# A minibinder against a DsrE family protein

The target was a DsrE family protein from Leptospirillum.

Target sequence: MSQKHVFVVYSGESEASRVYHALVYARQAHRRGDESRLFFAGAGSYWPEVLDGDHPVMGDLFKELKDSGVIEGVTKNCAVAYGRDAATEKILPLVSGPEESKGQIDLLDYADRSYKIWIY

Starting binder: SSEEEARELWRELDRLTDMFSDLYEEIPANGNKPSPAAARKFEDIVRQLAALMERIWKFKQRQ

Computed backbone of the complex, before any changes:
Amino acid sequence: MSQKHVFVVYSGESEASRVYHALVYARQAHRRGDESRLFFAGAGSYWPEVLDGDHPVMGDLFKELKDSGVIEGVTKNCAVAYGRDAATEKILPLVSGPEESKGQIDLLDYADRSYKIWIY
Amino acid sequence: SSEEEARELWRELDRLTDMFSDLYEEIPANGNKPSPAAARKFEDIVRQLAALMERIWKFKQRQ
């Protein structure tokens, strides 16, 4: 029976190890045949621009996850707040959750749909 | 009870969501980088959110 995972990466520039592990585990879930979804949010909005292209450690990993559709996007209000919205929009969708979450990802909806929710 | 636990979990998520949103409004538009104090508050909220997601998962597994 396949599992469902959603990863939300809040970790910023100073926490690259946490980001690396989130991407690795999201890929592991995907390659195993589980449903795997990943968002960047908060300080994590730093990463799409940095990882897109030739990042020496995570570039290939990011490309695989982007190309396979595992990476859903970056929360729009967070990308705007951190000044990354224009650059990120060229790389990944800017996504907005419902007004009830003030535009944040609708974590309860994921939980109701039986997703394991991982916060990085 | 199960209903009481569910209401508590959802209330906590609403509180953390509000705290996140309030802190994002405090980021200077021209700086786009939180102060060290605000960054620590974001990290604390993220830790609480991670713990809450684990509680929600365990709650859902018991249903």
């Amino acid at each position: 029976m396949s599992q469902k995972h959603v990863f939300v990466v809040y970790s910023g520039e100073s926490e690259a190890s946490r980001v690396y592990h989130a991407l690795v585990y999201a890929r592991q879930a995907h390659r195993r045949g589980d449903e795997s979804r990943l968002f960047f949010a908060g300080a994590g909005s730093y990463w799409p621009e940095v990882l897109d292209g030739d990042h020496p450690v995570m570039g290939d990993l990011f490309k695989e996850l982007k190309d396979s559709g595992v990476i859903e996007g970056v929360t729009k209000n967070c990308a705007v707040a951190y000044g990354r919205d224009a650059a990120t929009e060229k790389i990944l969708p800017l996504v907005s959750g419902p007004e009830e979450s003030k535009g944040q990802i609708d974590l309860l909806d994921y939980a109701d749909r039986s997703y394991k929710i991982w916060i990085y | 009870s199960s209903e009481e636990e569910a209401r508590e979990l959802w209330r906590e998520l609403d509180r953390l969501t509000d705290m996140f949103s309030d802190l994002y409004e405090e980021i200077p538009a021209n700086g786009n980088k939180p102060s060290p104090a605000a960054a620590r508050k974001f990290e604390d909220i993220v830790r609480q959110l991670a713990a809450l997601m684990e509680r929600i998962w365990k709650f859902k597994q018991r249903q």

Nothing here was measured: every structure and every outcome is a prediction.

## Helix 2 against the target's strand

The first design changed Ala50 to Asp in the binder's second helix, and its predicted grip on the target loosened greatly. Alanine had rested against Ile119 on a strand of the target, and with aspartate the binder could not be placed with any confidence. A likely reason is that a carboxylate pressed against a hydrocarbon side chain gives up water and gets no polar partner in return.

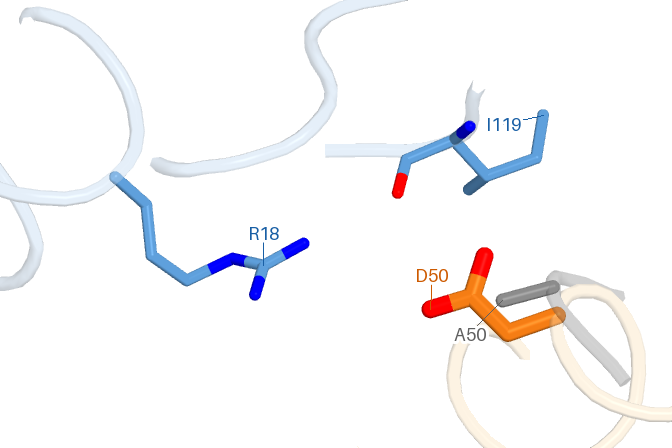
Ala50 to Asp laid onto the earlier pose, with the old side chain in gray, the new one in orange, and target Arg18 and Ile119 in blue. Only one of the repeated predictions is pictured each time, with dashes for its possible hydrogen bonds; the text follows the consensus of the predictions, so the two can differ.

## The end of helix 1 and the loop

Following Ile27 to Leu, in the binder's first helix, the modelled complex was far less stable. Isoleucine had leaned on the target's Ala81 and Tyr82, whereas the leucine design had no dependable binding position. The two side chains are isomers, so the place where they branch may matter here.

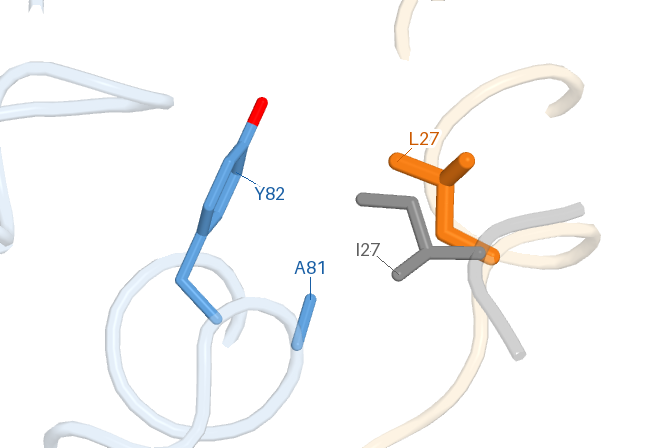
Ile27 to Leu laid onto the earlier pose, beside target Ala81 and Tyr82.

The binder carrying Asn32 to Gly, in the loop between its helices, was predicted to outperform the start by a wide margin. Asparagine had hydrogen-bonded to the backbone of target Ala81 and lain against Tyr82 and Gly83, while glycine only grazed Ala81 and Tyr82. The gains came elsewhere: binder Pro28 now met target Ala81, and binder Phe42 met target Tyr10 and Gly42. Removing the asparagine may have let these residues settle closer, which could be worth more than the lost hydrogen bond. This became the best design so far, and Gly32 was carried forward.

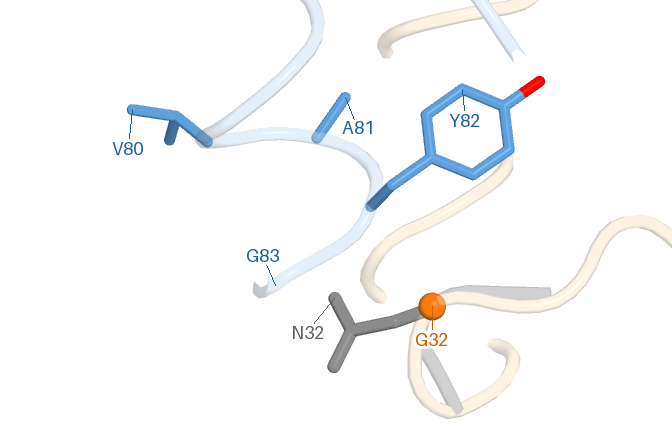
Asn32 to Gly, with target Val80, Ala81, Tyr82 and Gly83.

On that background, Pro28 to Met was expected to weaken the complex severely. The proline, at the end of helix 1, had touched target Ala81. The methionine design gave no trustworthy arrangement of the two proteins, so there were no new contacts to explain the loss.

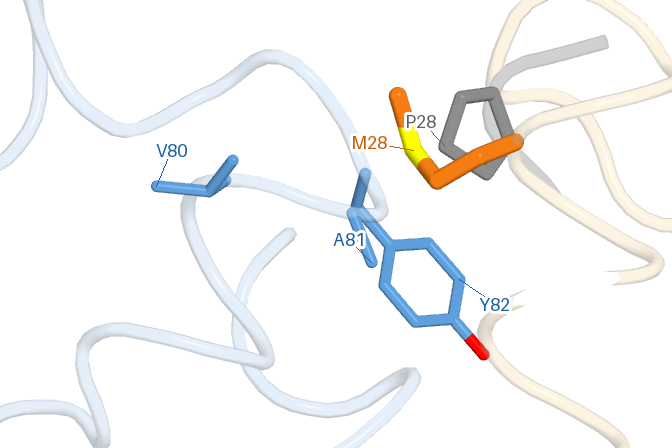
Pro28 to Met laid onto the earlier pose, near target Val80, Ala81 and Tyr82.

Next came Ile27 to Ala, and the prediction was much reduced binding. Alanine still reached target Ala81 but fell short of Tyr82. Taken with the leucine result, this suggests that binder position 27 needed both the reach and the particular shape of isoleucine to sit well against that ring.

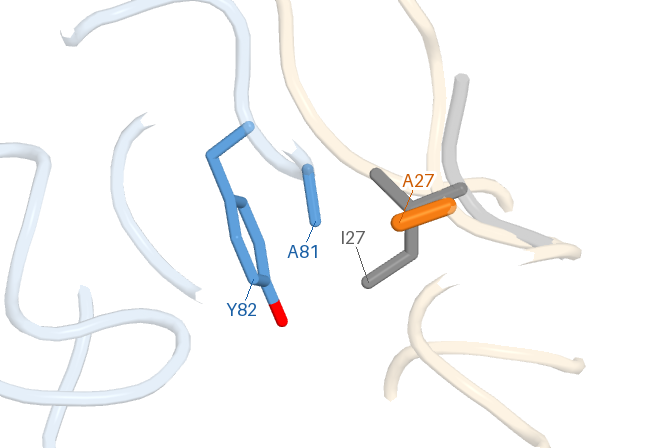
Ile27 to Ala, with target Ala81 and Tyr82.

## The far end of helix 2

The thing to know about Trp57 to Glu is that it greatly weakened the predicted interaction. The broad indole had covered the target's Tyr115 and Lys116, and glutamate hardly reached Lys116. You might expect an acid to pair with that lysine, but no such pair formed, and the existing salt bridge from binder Glu54 to it was lost. Farther away, binder Phe42 left target Tyr10, so the tryptophan may have helped to seat the whole helix.

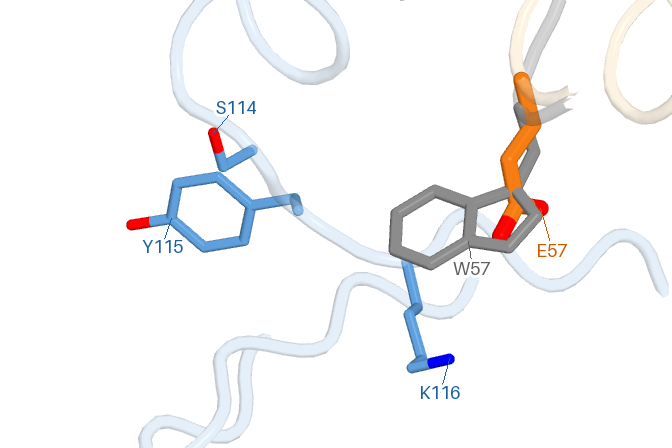
Trp57 to Glu, with target Ser114, Tyr115 and Lys116.

With Met53 to Tyr and Trp57 to Glu together, the binder's computed grip loosened sharply. Methionine had nestled among the target's Leu107, Ile117 and Ile119, one helical turn from the tryptophan, and with both replaced no reliable complex emerged. Since Glu57 had been very damaging alone, this design told us little about tyrosine at 53.

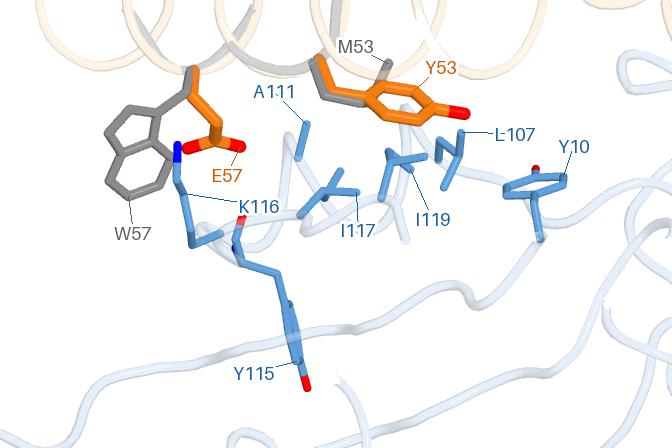
Met53 to Tyr and Trp57 to Glu laid onto the earlier pose, with target residues including Leu107, Tyr115, Lys116, Ile117 and Ile119.

## Around the target's Tyr10 and along helix 2

Following Val46 to Ser, the complex was predicted to be much less stable. Valine had pressed on target Tyr10 from helix 2, and the serine design's position on the target was uncertain. Serine is smaller and polar, so it probably could not supply the nonpolar surface that the ring had rested on.

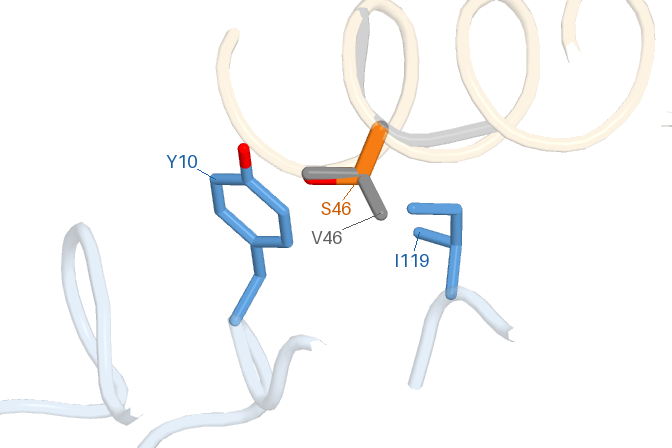
Val46 to Ser laid onto the earlier pose, with target Tyr10 and Ile119.

The binder carrying Phe20 to Val fell far below the best design so far in predicted binding. Phenylalanine had reached from helix 1 to the same target Tyr10, while the shorter valine touched target Gln104 instead. That tyrosine appeared to need cover from both binder helices.

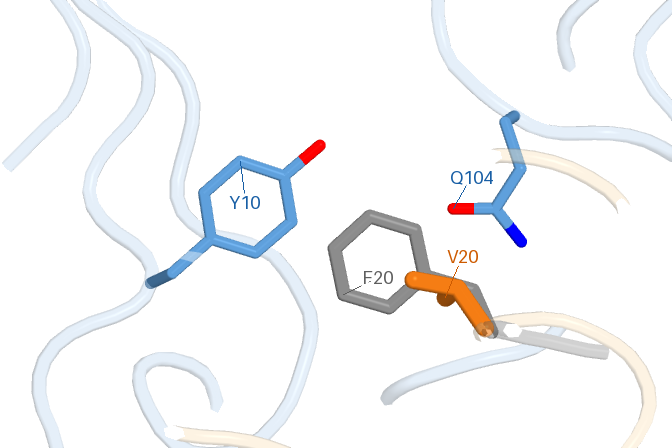
Phe20 to Val, with target Tyr10 and Gln104.

Two edits in helix 2, Phe42 to Val and Ile56 to Met, were together expected to weaken the complex. Binder Phe42 had lain against the target's Tyr10, Gly42 and Ala43, and valine managed only a faint contact with target Tyr82. At 56, isoleucine had just brushed target Ala111, whereas methionine rested on Leu108. The loss at 42 plausibly outweighed that gain, although neither edit was tried alone.

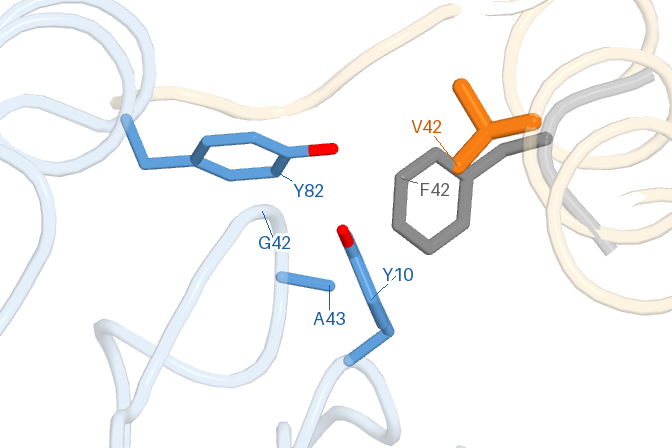
Phe42 to Val, with target Tyr10, Gly42, Ala43 and Tyr82.

Then came Ile56 to Leu, and the prediction was essentially no change in binding. Leucine made fuller contact with target Ala111 than isoleucine had, but a closer contact need not make a better design. Ile56 stayed.

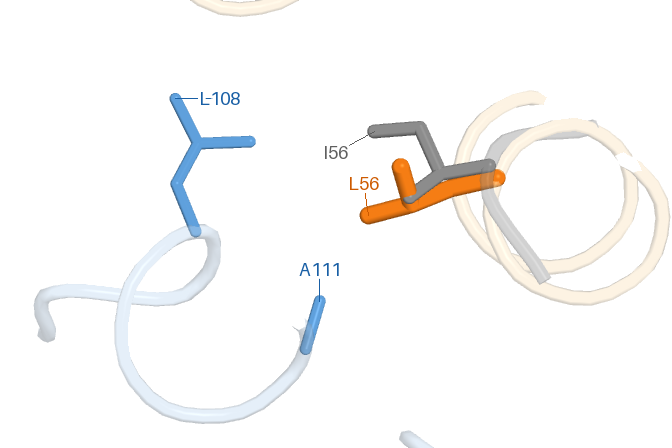
Ile56 to Leu, with target Leu108 and Ala111.

The point about Phe42 to Glu is that it strengthened the predicted interaction. Glutamate gave up the ring's contact with target Tyr10, stayed against target Gly42, and formed hydrogen bonds to the target's Ala43 backbone and to Tyr82. Binder Phe20 also picked up target Gln104. Compare the aspartate at 50, which had been placed opposite an isoleucine: here the carboxylate found hydrogen-bond donors, which probably paid for bringing a charge into the interface. Glu42 joined Gly32 in the best design so far.

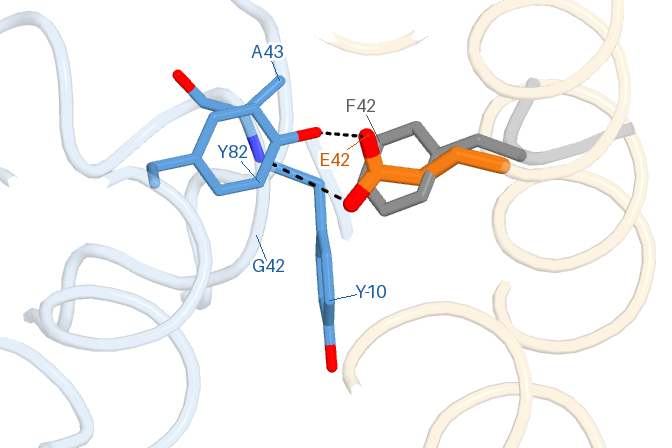
Phe42 to Glu, with target Tyr10, Gly42, Ala43 and Tyr82.

## The hydrophobic centre and its borders

With Phe20 to Met and Met53 to Leu, the predicted grip on the target loosened. Both positions kept their partners, Met20 against target Tyr10 and Gln104, and Leu53 against target Leu107, Ile117 and Ile119. The visible loss was next door, where binder Leu49 came away from target Ile119.

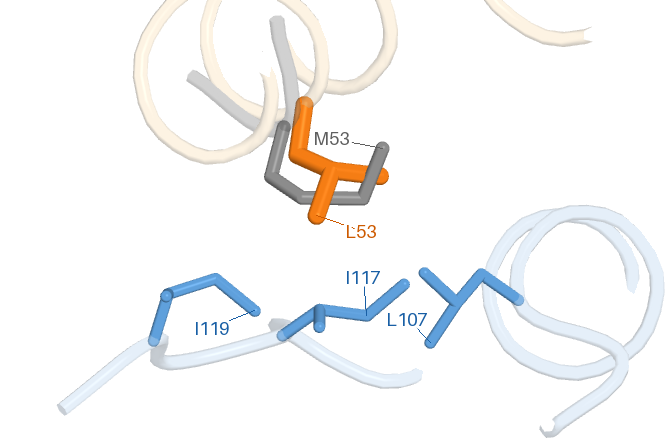
Met53 to Leu, with target Leu107, Ile117 and Ile119.

Following Phe20 to Met alone, the modelled complex was about as stable as that of the best design so far. Unlike valine, methionine still reached target Tyr10 as well as Gln104, so nonpolar length seemed to matter more than an aromatic ring. This also pointed to Leu53, alone or in combination with Met20, as the trouble in the previous design; perhaps its branched tip fitted less well. Phe20 was retained.

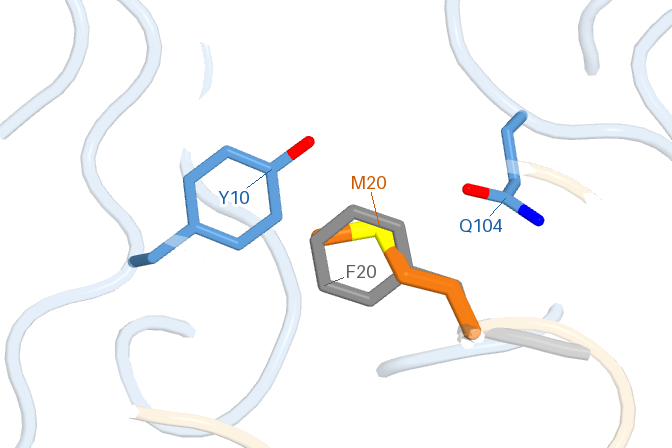
Phe20 to Met, with target Tyr10 and Gln104.

The binder carrying Trp10 to Gln and Met53 to Phe roughly matched the best design so far in predicted binding. In helix 1, tryptophan had lain on target Leu108, which glutamine scarcely touched. Phe53 kept target Leu107 and Ile117 and exchanged Ile119 for Leu108. Binder Ile56 also gained Leu108, while binder Leu49 lost target Leu107 and binder Trp57 lost target Tyr115. The gains and losses apparently balanced, and neither edit was kept.

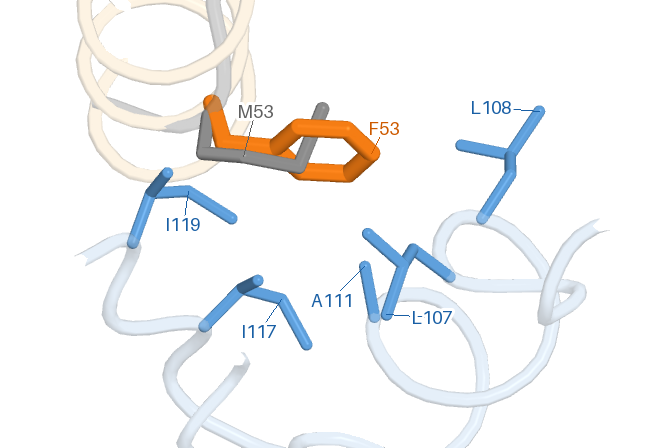
Met53 to Phe, with target Leu107, Leu108, Ala111, Ile117 and Ile119.

Asp18 to Glu, paired with Met53 to Phe, was expected to leave the complex about as strong as before. Either acid at 18 formed a salt bridge from helix 1 to target Lys102, whose flexible side chain could presumably accommodate the extra length. Phe53 again shifted toward target Leu108, with the same losses at binder Leu49 and Trp57. This pair was also set aside.

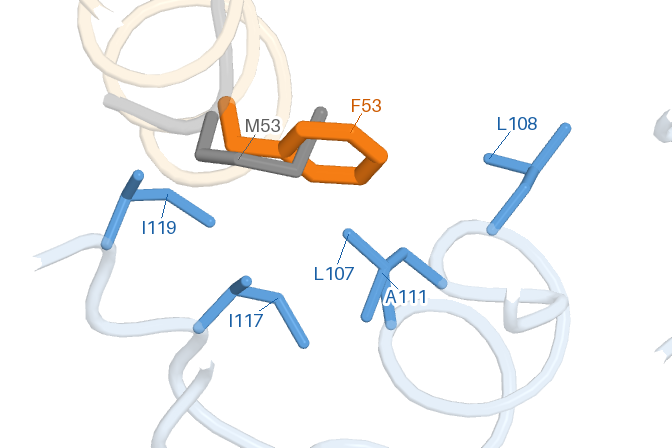
Met53 to Phe in this design, among target Leu107, Leu108, Ala111, Ile117 and Ile119.

Next were Gly32 to Phe and Leu49 to Met, and the prediction was no real effect on binding. In the loop, phenylalanine lay against target Tyr82 and Gly83, where glycine had made little contact. Met49 held target Leu107 and Ile119 but not Tyr10, while binder Thr17 lost target Lys102 and binder Phe20 lost target Gln104. The edits may have offset each other or may each have been neutral. Neither was carried forward, but in this pairing position 32 did not have to be glycine.

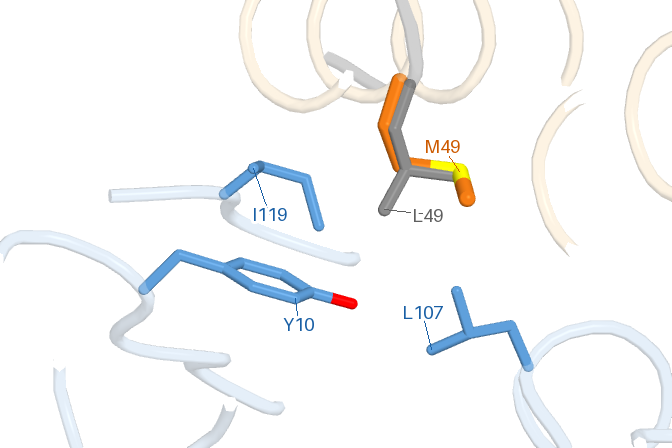
Leu49 to Met, with target Tyr10, Leu107 and Ile119.

The thing to know about Met53 to Phe by itself is that it left the predicted interaction much as it was. The ring traded target Ile119 for Leu108, and once more binder Leu49 and Trp57 lost target Leu107 and Tyr115, respectively. That rearrangement therefore belonged to Phe53, and its earlier companions, Gln10 and Glu18, had probably made little difference. Met53 stayed.

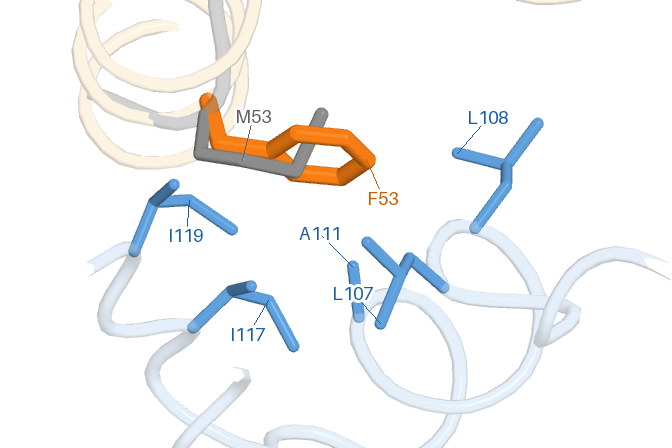
Met53 to Phe as a single edit, with target Leu107, Leu108, Ala111, Ile117 and Ile119.

## The two ends of helix 1

With Trp10 to Lys and Pro28 to Lys, the predicted grip on the target tightened. Lys10 rested on target Leu108 as tryptophan had, and Lys28 kept proline's contact with target Ala81 while adding Val80. Neither made a salt bridge, but lysine can lay its hydrocarbon stem on a nonpolar surface and leave its charge in water. The extra contact may have helped, though length alone cannot explain it, given how poorly methionine had fared at 28. The credit belonged to the pair, and both edits were kept.

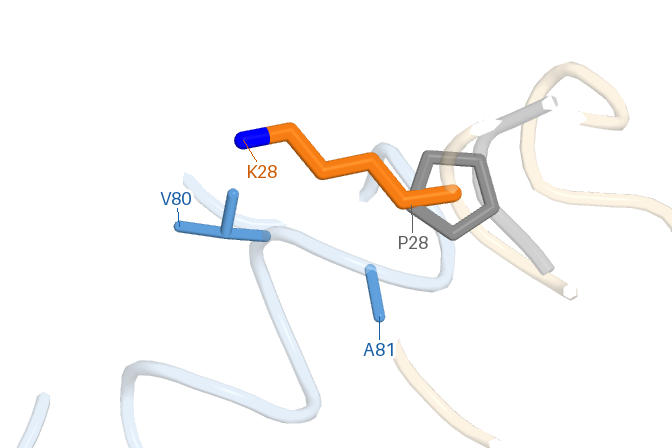
Pro28 to Lys, with target Val80 and Ala81.

## The whole interface

The best design overall carried Trp10 to Lys, Pro28 to Lys, Asn32 to Gly and Phe42 to Glu. Its predicted binding was far better than that of the start, and its interface was modelled with confidence.

Final binder: SSEEEARELKRELDRLTDMFSDLYEEIKANGGKPSPAAARKEEDIVRQLAALMERIWKFKQRQ

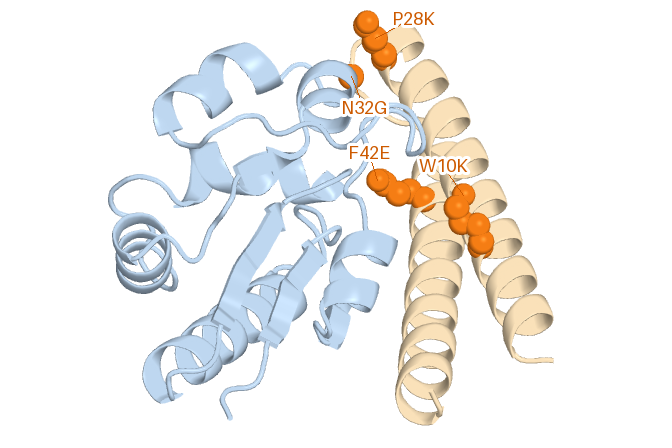
The whole final complex, with the target in pale blue, the binder in pale orange, and the side chains that differ from the start as orange spheres.

So what did this target want from a binder? The predictions favored a nonpolar centre over its Tyr10, Leu107, Ile117 and Ile119. On the binder, that meant phenylalanine or methionine at 20, valine at 46, leucine at 49, alanine at 50, and methionine or phenylalanine at 53. On either side, they favored isoleucine at 27 against target Tyr82 and tryptophan at 57 over target Tyr115 and Lys116. The best design also kept salt bridges from binder Asp18, Glu54 and Lys60 to target Lys102, Lys116 and Asp112, respectively, although no edit tested removing those charges.

Around that centre, the predictions favored glutamate at 42, where the target offered hydrogen bonds, glycine over asparagine at 32, and lysines at 10 and 28 taken together. They went against an acid at 50 or 57, serine at 46, valine at 20, leucine or alanine at 27, methionine at 28, and probably leucine at 53. In short, they favored keeping the nonpolar fit intact and bringing an acid into the interface only where it found a polar partner.